# Reading a minibinder's interface with a DUF4265 protein

Our target was a DUF4265 domain-containing protein from Bacteroidota: MNYPDRIVLVLTYKHDPADEEIFTEKVDAEKVGDYYRLVHVPAFAPNIAYGDVVKVEFDEGEYHFDELMEESGFSVAHLVIRKQASKERIVAALNVFGCGVNTHVADNYVVVSIPPQLSYQPIRSYLYQAFDAGDIDFKDTISKIHRQQLE

Our starting point was a 91-residue minibinder: MSPRERLARRVERLAAELGERSPQALARALVAEVRSNPEALEVVLDFLRARLREDRDKYSRLFDYLAPYLGAPGVERVRVSQSRWWRRKHR

In silico complex, binder last:
């Protein structure tokens, strides 16, 4: 089958095995050999990152995430903005660090992609400071490359 | 006691009953609260913040379970029974 150069990839995940609901999210991906690389930051799907290379299955007119083939090394942070007055300053700071910042999910939700070539320690310290100040709540999923830097 | 304070006490009771045994069960109960009463969302977020301040690693999965309820236009909620692809891949 001849898959297109660019697709809308359907990410499907379930947080609780007993839950009767699943969640789907759509991101763009571009063909890399027999696989596809994510070119958007997933807003909610866990355990997947910008630039990851994945195997895709076409089913009933949609392209589905099947299997992670190669990690990109990007880390991701998910932020809930608690003080809206601080949002613009925080987004600007993360942009200055060189992070990708997605502010189009919801007014109080920001997704941050952290490239593997950046040092994560100063970025993570900034996020902790914003958390301690009450500006945000956050969690991060730290890539292998960044995990080694923090150790 | 205000309605918000009543909701906060209910969330803390659910956490005491479910939180150490099953973070998944707690998340499901909190989701049910938010679904039945949208005003509960901010109370649940205040609870989540308090727990993340206490121990971010311990409560990161709770964050993940609650995240889809933070108003995600690109996220669809579909029942497992309605997704043939999911059932085929996870038999």
């Amino acid at each position: 089958m001849n898959y297109p150069d660019r697709i809308v990839l359907v990410l499907t995940y379930k947080h609780d095995p007993a839950d009767e609901e699943i969640f789907t999210e759509k991101v763009d991906a571009e063909k890399v050999g027999d696989y596809y690389r994510l070119v958007h930051v997933p807003a909610f799907a866990p355990n997947i990152a910008y630039g990851d290379v994945v195997k895709v299955e076409f089913d009933e007119g949609e392209y589905h995430f099947d299997e992670l083939m190669e990690e990109s090394g990007f880390s991701v942070a998910h932020l809930v903005i608690r003080k809206q007055a601080s949002k613009e300053r925080i987004v600007a700071a993360l942009n200055v660090f060189g992070c990708g910042v997605n502010t189009h999910v919801a007014d109080n939700y920001v997704v941050v992609s952290i490239p593997p070539q950046l040092s994560y320690q100063p970025i993570r310290s900034y996020l902790y400071q914003a958390f301690d100040a009450g500006d945000i709540d956050f969690k991060d999923t730290i890539s292998k490359i960044h995990r080694q830097q923090l150790e | 006691m205000s309605p918000r304070e009543r909701l906060a006490r209910r969330v803390e009771r659910l956490a005491a009953e479910l939180g150490e045994r099953s973070p998944q069960a707690l998340a499901r109960a909190l989701v049910a609260e938010v679904r039945s009463n949208p005003e509960a969302l901010e109370v649940v977020l205040d609870f989540l913040r308090a727990r993340l301040r206490e121990d971010r690693d311990k409560y990161s999965r709770l964050f993940d379970y609650l995240a889809p309820y933070l108003g995600a236009p690109g996220v669809e909620r579909v029942r497992v029974s309605q997704s043939r692809w999911w059932r085929r891949k996870h038999r």

Picture a long site. At one end, binder helices 3 and 4 met target Arg82, Phe131 and Lys139. In the middle, a binder loop crossed target Phe23 and Phe44 and paired with a strand, while helix 2 approached target Asp16. At the other end, helix 5 rested near target Thr12 and His64.

All structures and binding outcomes here were computed, and none was measured. Each mutant carried substitutions in the binder and was compared with the baseline, the best design up to that point.

## Helix 5 and the rim

We begin with W85N. The tryptophan lay against target Thr12, Asp59, His64 and Phe65 and hydrogen-bonded to Glu57. Predicted binding was about the same, so the baseline stood. Asparagine kept His64 and hydrogen-bonded to Glu57 and Asp59, perhaps offsetting the lost packing.

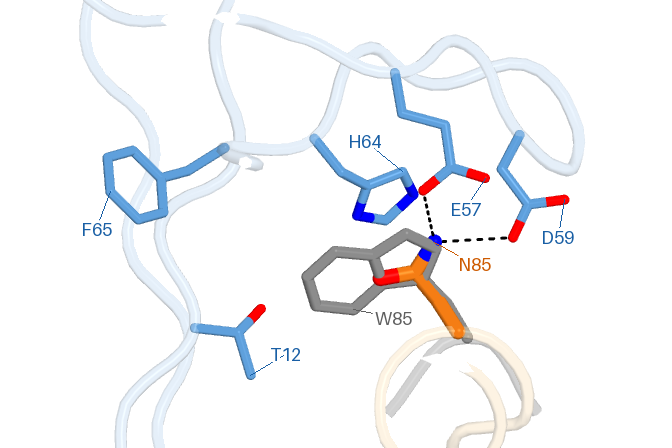
W85N, with the old side chain gray, the new one orange, and target Thr12, Glu57, Asp59, His64 and Phe65 blue. Dashes in these pictures mark polar contacts in a single prediction; some don't hold up in repeat predictions, and the text doesn't count them.

P73I replaced a loop proline that grazed target Val105. This mutant was predicted to bind worse. It had no reliable pose, so we can only suspect that proline's rigidity helped shape the loop.

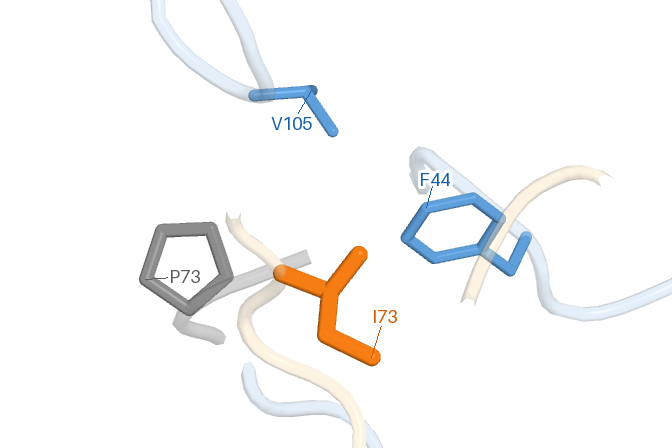
P73I beside target Phe44 and Val105.

In helix 2, R35F changed an arginine just within reach of target Glu21. The calculation disfavored it. Its placement was uncertain, and so faint an original contact explained little.

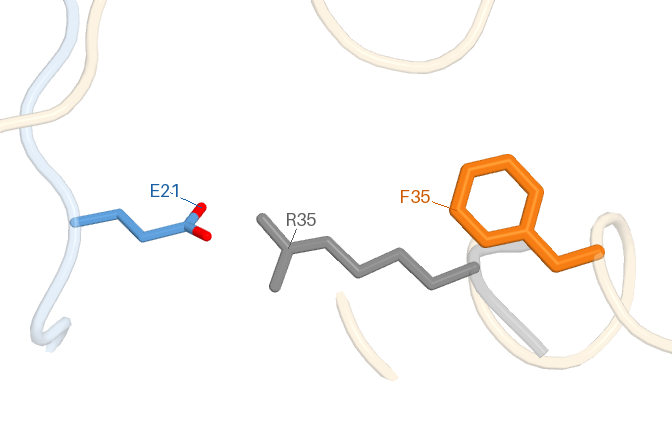
R35F, laid onto the earlier pose, near target Glu21.

W86K removed a helix 5 tryptophan that covered target Thr12, Tyr13, Lys14 and Ile22. Predicted binding was weaker. No dependable pose emerged, though a flexible, charged lysine would plausibly cover that surface poorly.

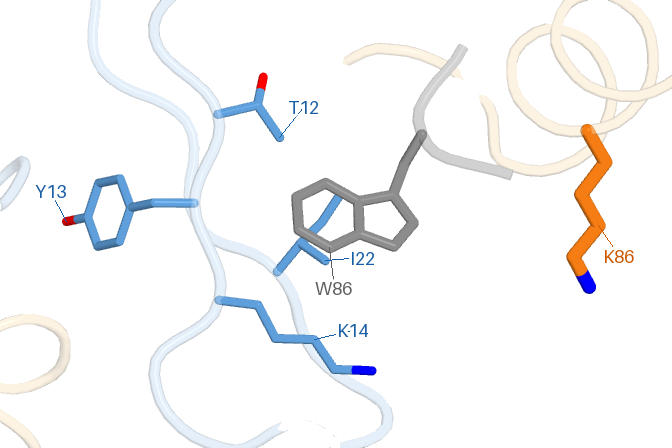
W86K, laid onto the earlier pose, with target Thr12, Tyr13, Lys14 and Ile22.

## The central helices and the strand-pairing loop

R53V and V78L came together. Binder Arg53, in helix 3, leaned on target Phe131, while the loop's Val78 paired its backbone with target Ile22. There was no clear predicted change, and neither was kept. Backbone pairing can survive a side-chain swap, but the pose was too uncertain to tell.

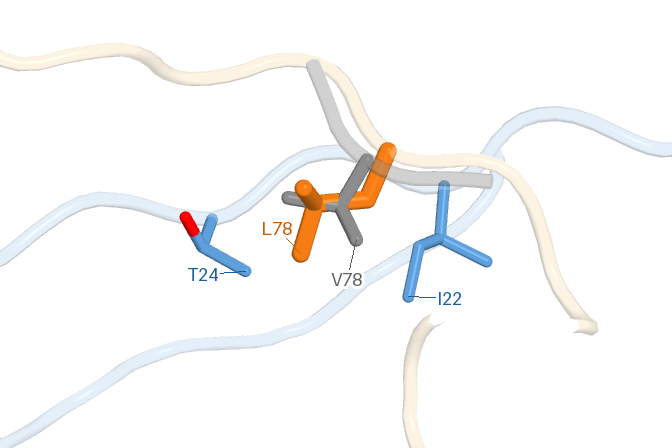
V78L with target Ile22 and Thr24.

Now take F63L with R79K. The helix 4 phenylalanine sat among target His78, Val80, Phe138 and Lys139; the loop arginine brushed Glu20 and Glu21. The mutant was predicted to bind about as well, leaving the baseline unchanged. Leucine retained Phe138 and Lys139, and lysine stayed peripheral. Binder Leu70 picked up target Val80, possibly compensating.

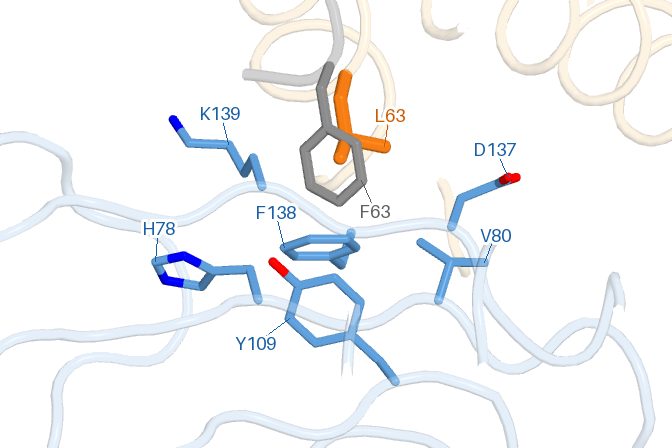
F63L among target His78, Val80, Phe138 and Lys139.

P68H and V75Y changed a helix 4 proline touching target Phe23 and a loop valine touching Phe23 and Phe44. The pair was predicted to bind more tightly and became the baseline. Histidine hydrogen-bonded to target Tyr13 and met His15, Phe23 and Phe44, while tyrosine spread across Glu25, Ala43, Phe44 and Val105. Larger rings probably covered this aromatic patch better, although neither substitution could be credited alone.

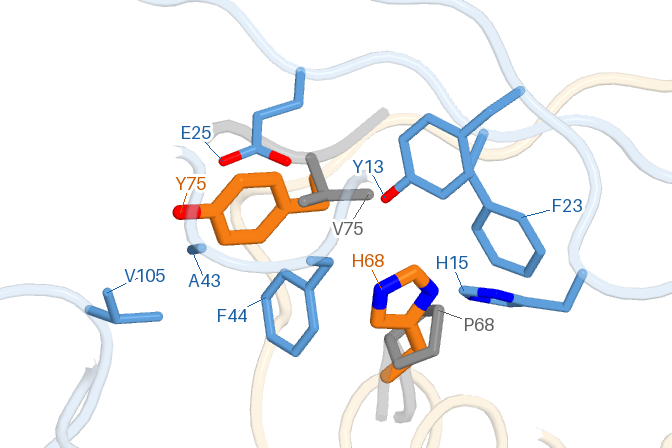
P68H and V75Y with target Tyr13, His15, Phe23, Glu25, Phe44 and Val105.

## Along helices 4 and 5

W85F trimmed the tryptophan lying on target Thr12, Asp59, His64 and Phe65. Predicted binding hardly moved, and tryptophan stayed. Phenylalanine touched Glu57, Asp59 and His64, suggesting that a smaller ring sufficed.

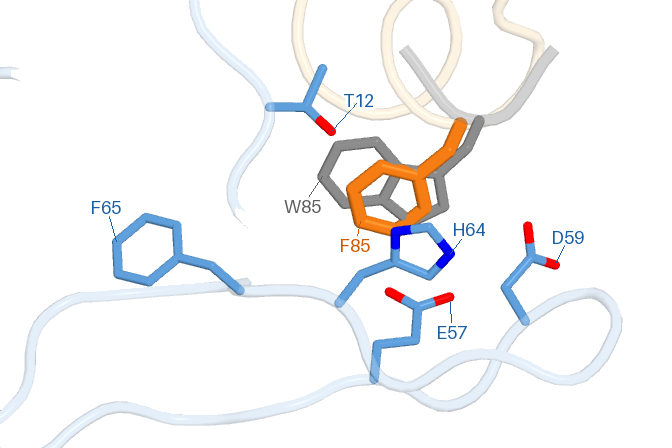
W85F with target Thr12, Glu57, Asp59, His64 and Phe65.

F63Y came with R79H. The phenylalanine was now surrounded by target His78, Val80, Asp137, Phe138 and Lys139, and the arginine formed a salt bridge with Glu20. The predicted loss was large. With no trustworthy pose, a poorly accommodated hydroxyl and a lost salt bridge both remained possible causes.

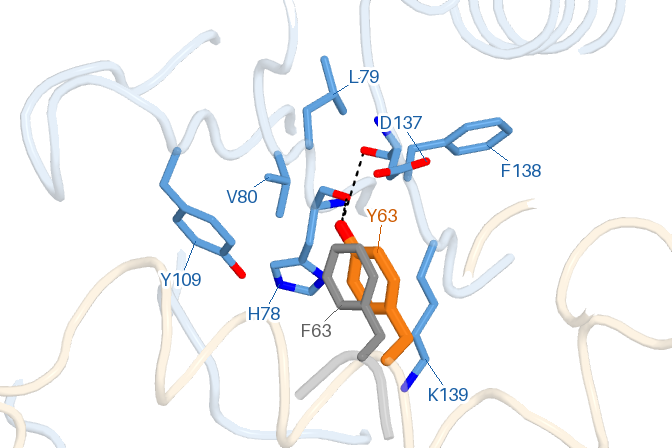
F63Y among target His78, Val80, Asp137, Phe138 and Lys139.

Next door, D64Y replaced an aspartate that hydrogen-bonded to target His15 and formed a salt bridge with Lys139. Predicted binding was stronger, and the substitution was carried forward. Tyrosine lay against His15, His78 and Lys139 and hydrogen-bonded to His78. Meanwhile, binder Asp57 took over the salt bridge, so the design apparently gained packing while keeping a partner for the target's charge.

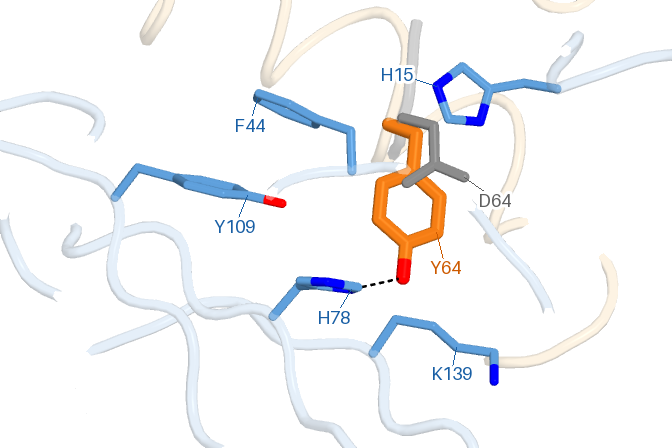
D64Y with target His15, His78 and Lys139.

Farther along helix 4, G71V changed a glycine that scarcely reached target Ala106 and Asn108. This mutant was predicted to bind far better and became the baseline. Valine nestled against target Val80, Asn108 and Tyr109, and binder Leu45 gained a backbone hydrogen bond to target Arg82. Most likely, the compact hydrophobic side chain filled space that glycine had left empty.

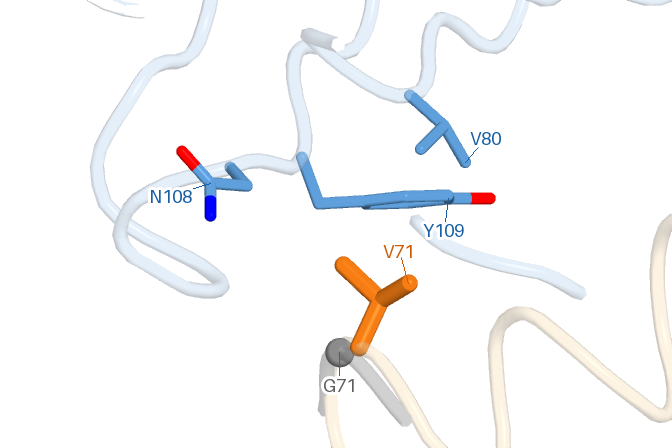
G71V with target Val80, Asn108 and Tyr109.

W85F returned on this baseline, where the tryptophan touched target Asp59 and His64. The calculation had no clear preference, so tryptophan remained. Phenylalanine shifted to Thr12 and Ile22, while binder Glu76 lost its backbone pairing with target Thr24; gains and losses may have cancelled.

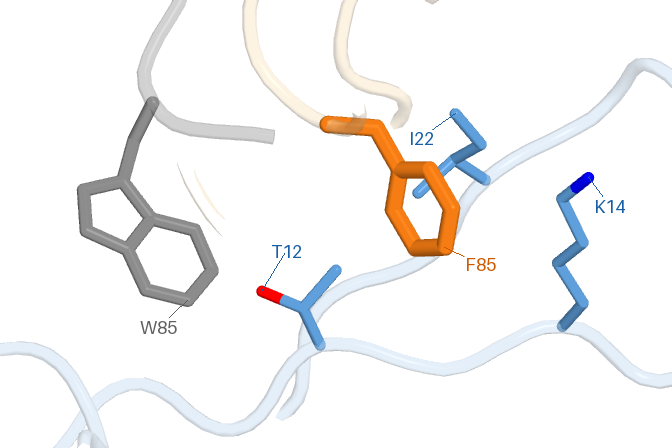
W85F near target Thr12, Lys14 and Ile22, with the old binder laid onto the new pose.

## The two ends of the site

P23H and R49I altered a helix 2 proline skimming target Asp16 and a helix 3 arginine that lay on Phe131 and hydrogen-bonded to the backbone of Phe131 and Asp132. Predicted binding was far weaker. Histidine found no stable partner, and isoleucine touched target Arg82, Phe131 and Asp137 without those hydrogen bonds. Losing them may have mattered, but so may losing the proline.

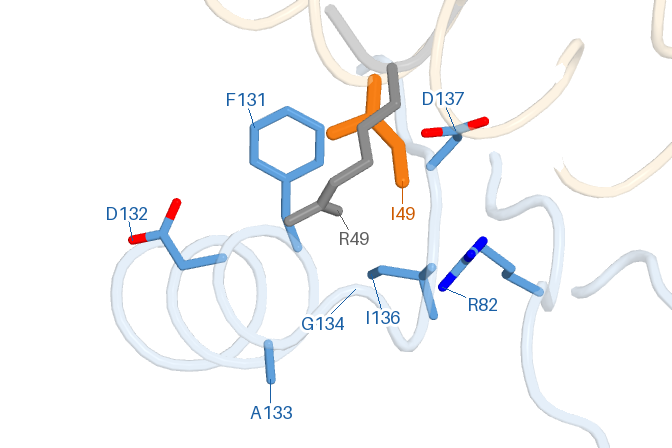
R49I with target Arg82, Phe131, Asp132 and Asp137.

In helix 5, W85S shrank the tryptophan resting on target Asp59 and His64. Predicted binding held level, and the baseline stood. Serine kept His64 and hydrogen-bonded to Thr12, further suggesting that bulk was dispensable here.

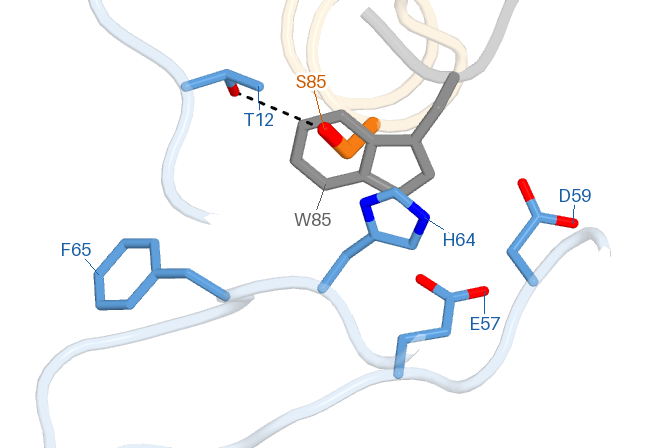
W85S with target Thr12, Asp59 and His64.

R49Y, on its own, replaced the arginine bonded to the backbone of target Phe131 and Asp132. It was predicted to bind more weakly. Yet tyrosine kept those bonds and touched Arg82, Phe131, Gly134 and Asp137. Notice its neighbors: binder Glu42 lost its salt bridge to target Arg82, and binder Leu45 lost its packing there. The ring may have disturbed that arrangement.

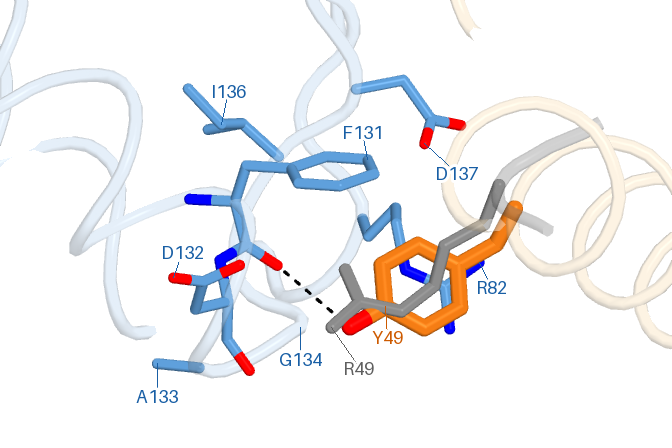
R49Y with target Arg82, Phe131, Asp132, Gly134 and Asp137.

Y69N was paired with W85F. The helix 4 tyrosine hydrogen-bonded to target Glu21, and the tryptophan still touched Asp59 and His64. The result was a predicted gain, and both entered the baseline. Asparagine made no lasting contact, phenylalanine settled on target Thr12 and Ile22, and binder Arg49 added contacts with target Ile136 and Asp137. Since W85F alone had been neutral, Y69N or the combination presumably helped the binder reseat.

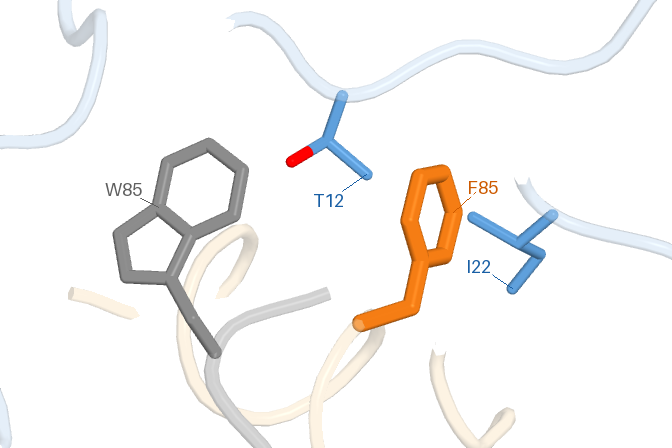
W85F near target Thr12 and Ile22, with the old binder laid onto the new pose.

R56F and A72V both changed loop residues. The arginine touched target Tyr128, Phe138 and Lys139, hydrogen-bonding to Tyr128 and the Phe138 backbone; the alanine touched Phe44. The calculation strongly disfavored this mutant. Phenylalanine added target Phe131 and a backbone bond to Lys139 but lost arginine's hydrogen bonds, while valine also reached Val105, Ala106 and Tyr109. Lost polar bonds or a crowded loop could have outweighed the extra packing.

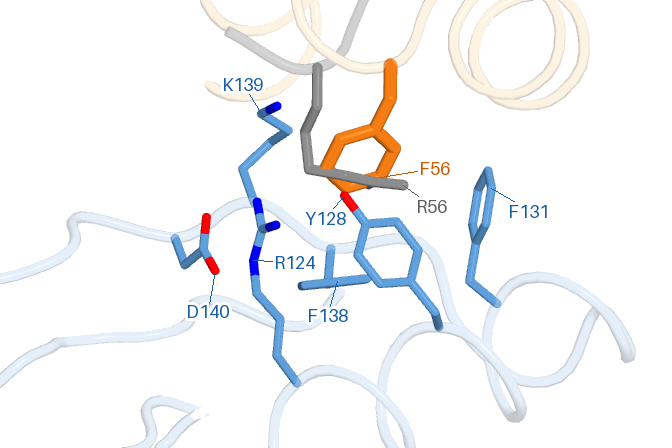
R56F with target Tyr128, Phe131, Phe138 and Lys139.

## The whole interface

The best design carried D64Y, P68H, Y69N, G71V, V75Y and W85F. It was predicted to bind far more tightly than the start, with a confidently modelled interface.

Its sequence was: MSPRERLARRVERLAAELGERSPQALARALVAEVRSNPEALEVVLDFLRARLREDRDKYSRLFYYLAHNLVAPGYERVRVSQSRFWRRKHR

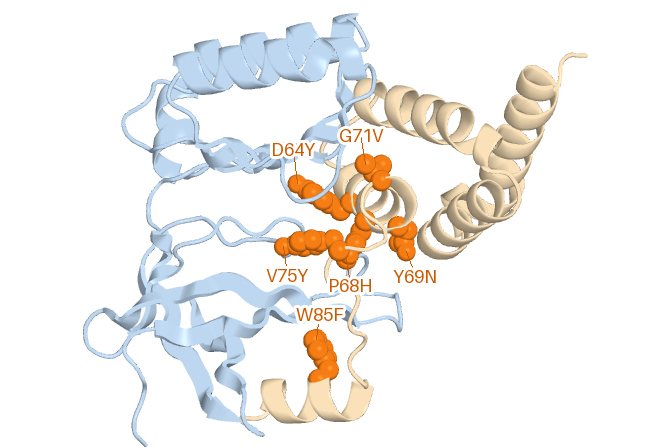
The final complex, with the target pale blue, the binder pale orange and the substituted side chains as orange spheres.

So what did this target want? The predictions favored a well-filled center: a compact hydrophobic residue at binder position 71 against target Val80, and a hydrogen-bonding aromatic at 64 beside target His78. They also favored binder His68 and Tyr75, tested together, around target Phe44, and binder Asn69 alongside Phe85.

Elsewhere in the binder, they favored keeping Arg49 and Arg56 to hydrogen-bond with the target backbone, a nonpolar residue at 63, a small one at 72, and acidic partners for target Arg82 and Lys139. The evidence at 56, 63 and 72 came only from paired substitutions, and that for the acids was indirect. Position 85 accepted both small polar and aromatic side chains.

The predictions argued against the replacements tried for binder Arg35, Pro73 and Trp86, and against adding packing where it cost polar contacts that no neighbor could restore.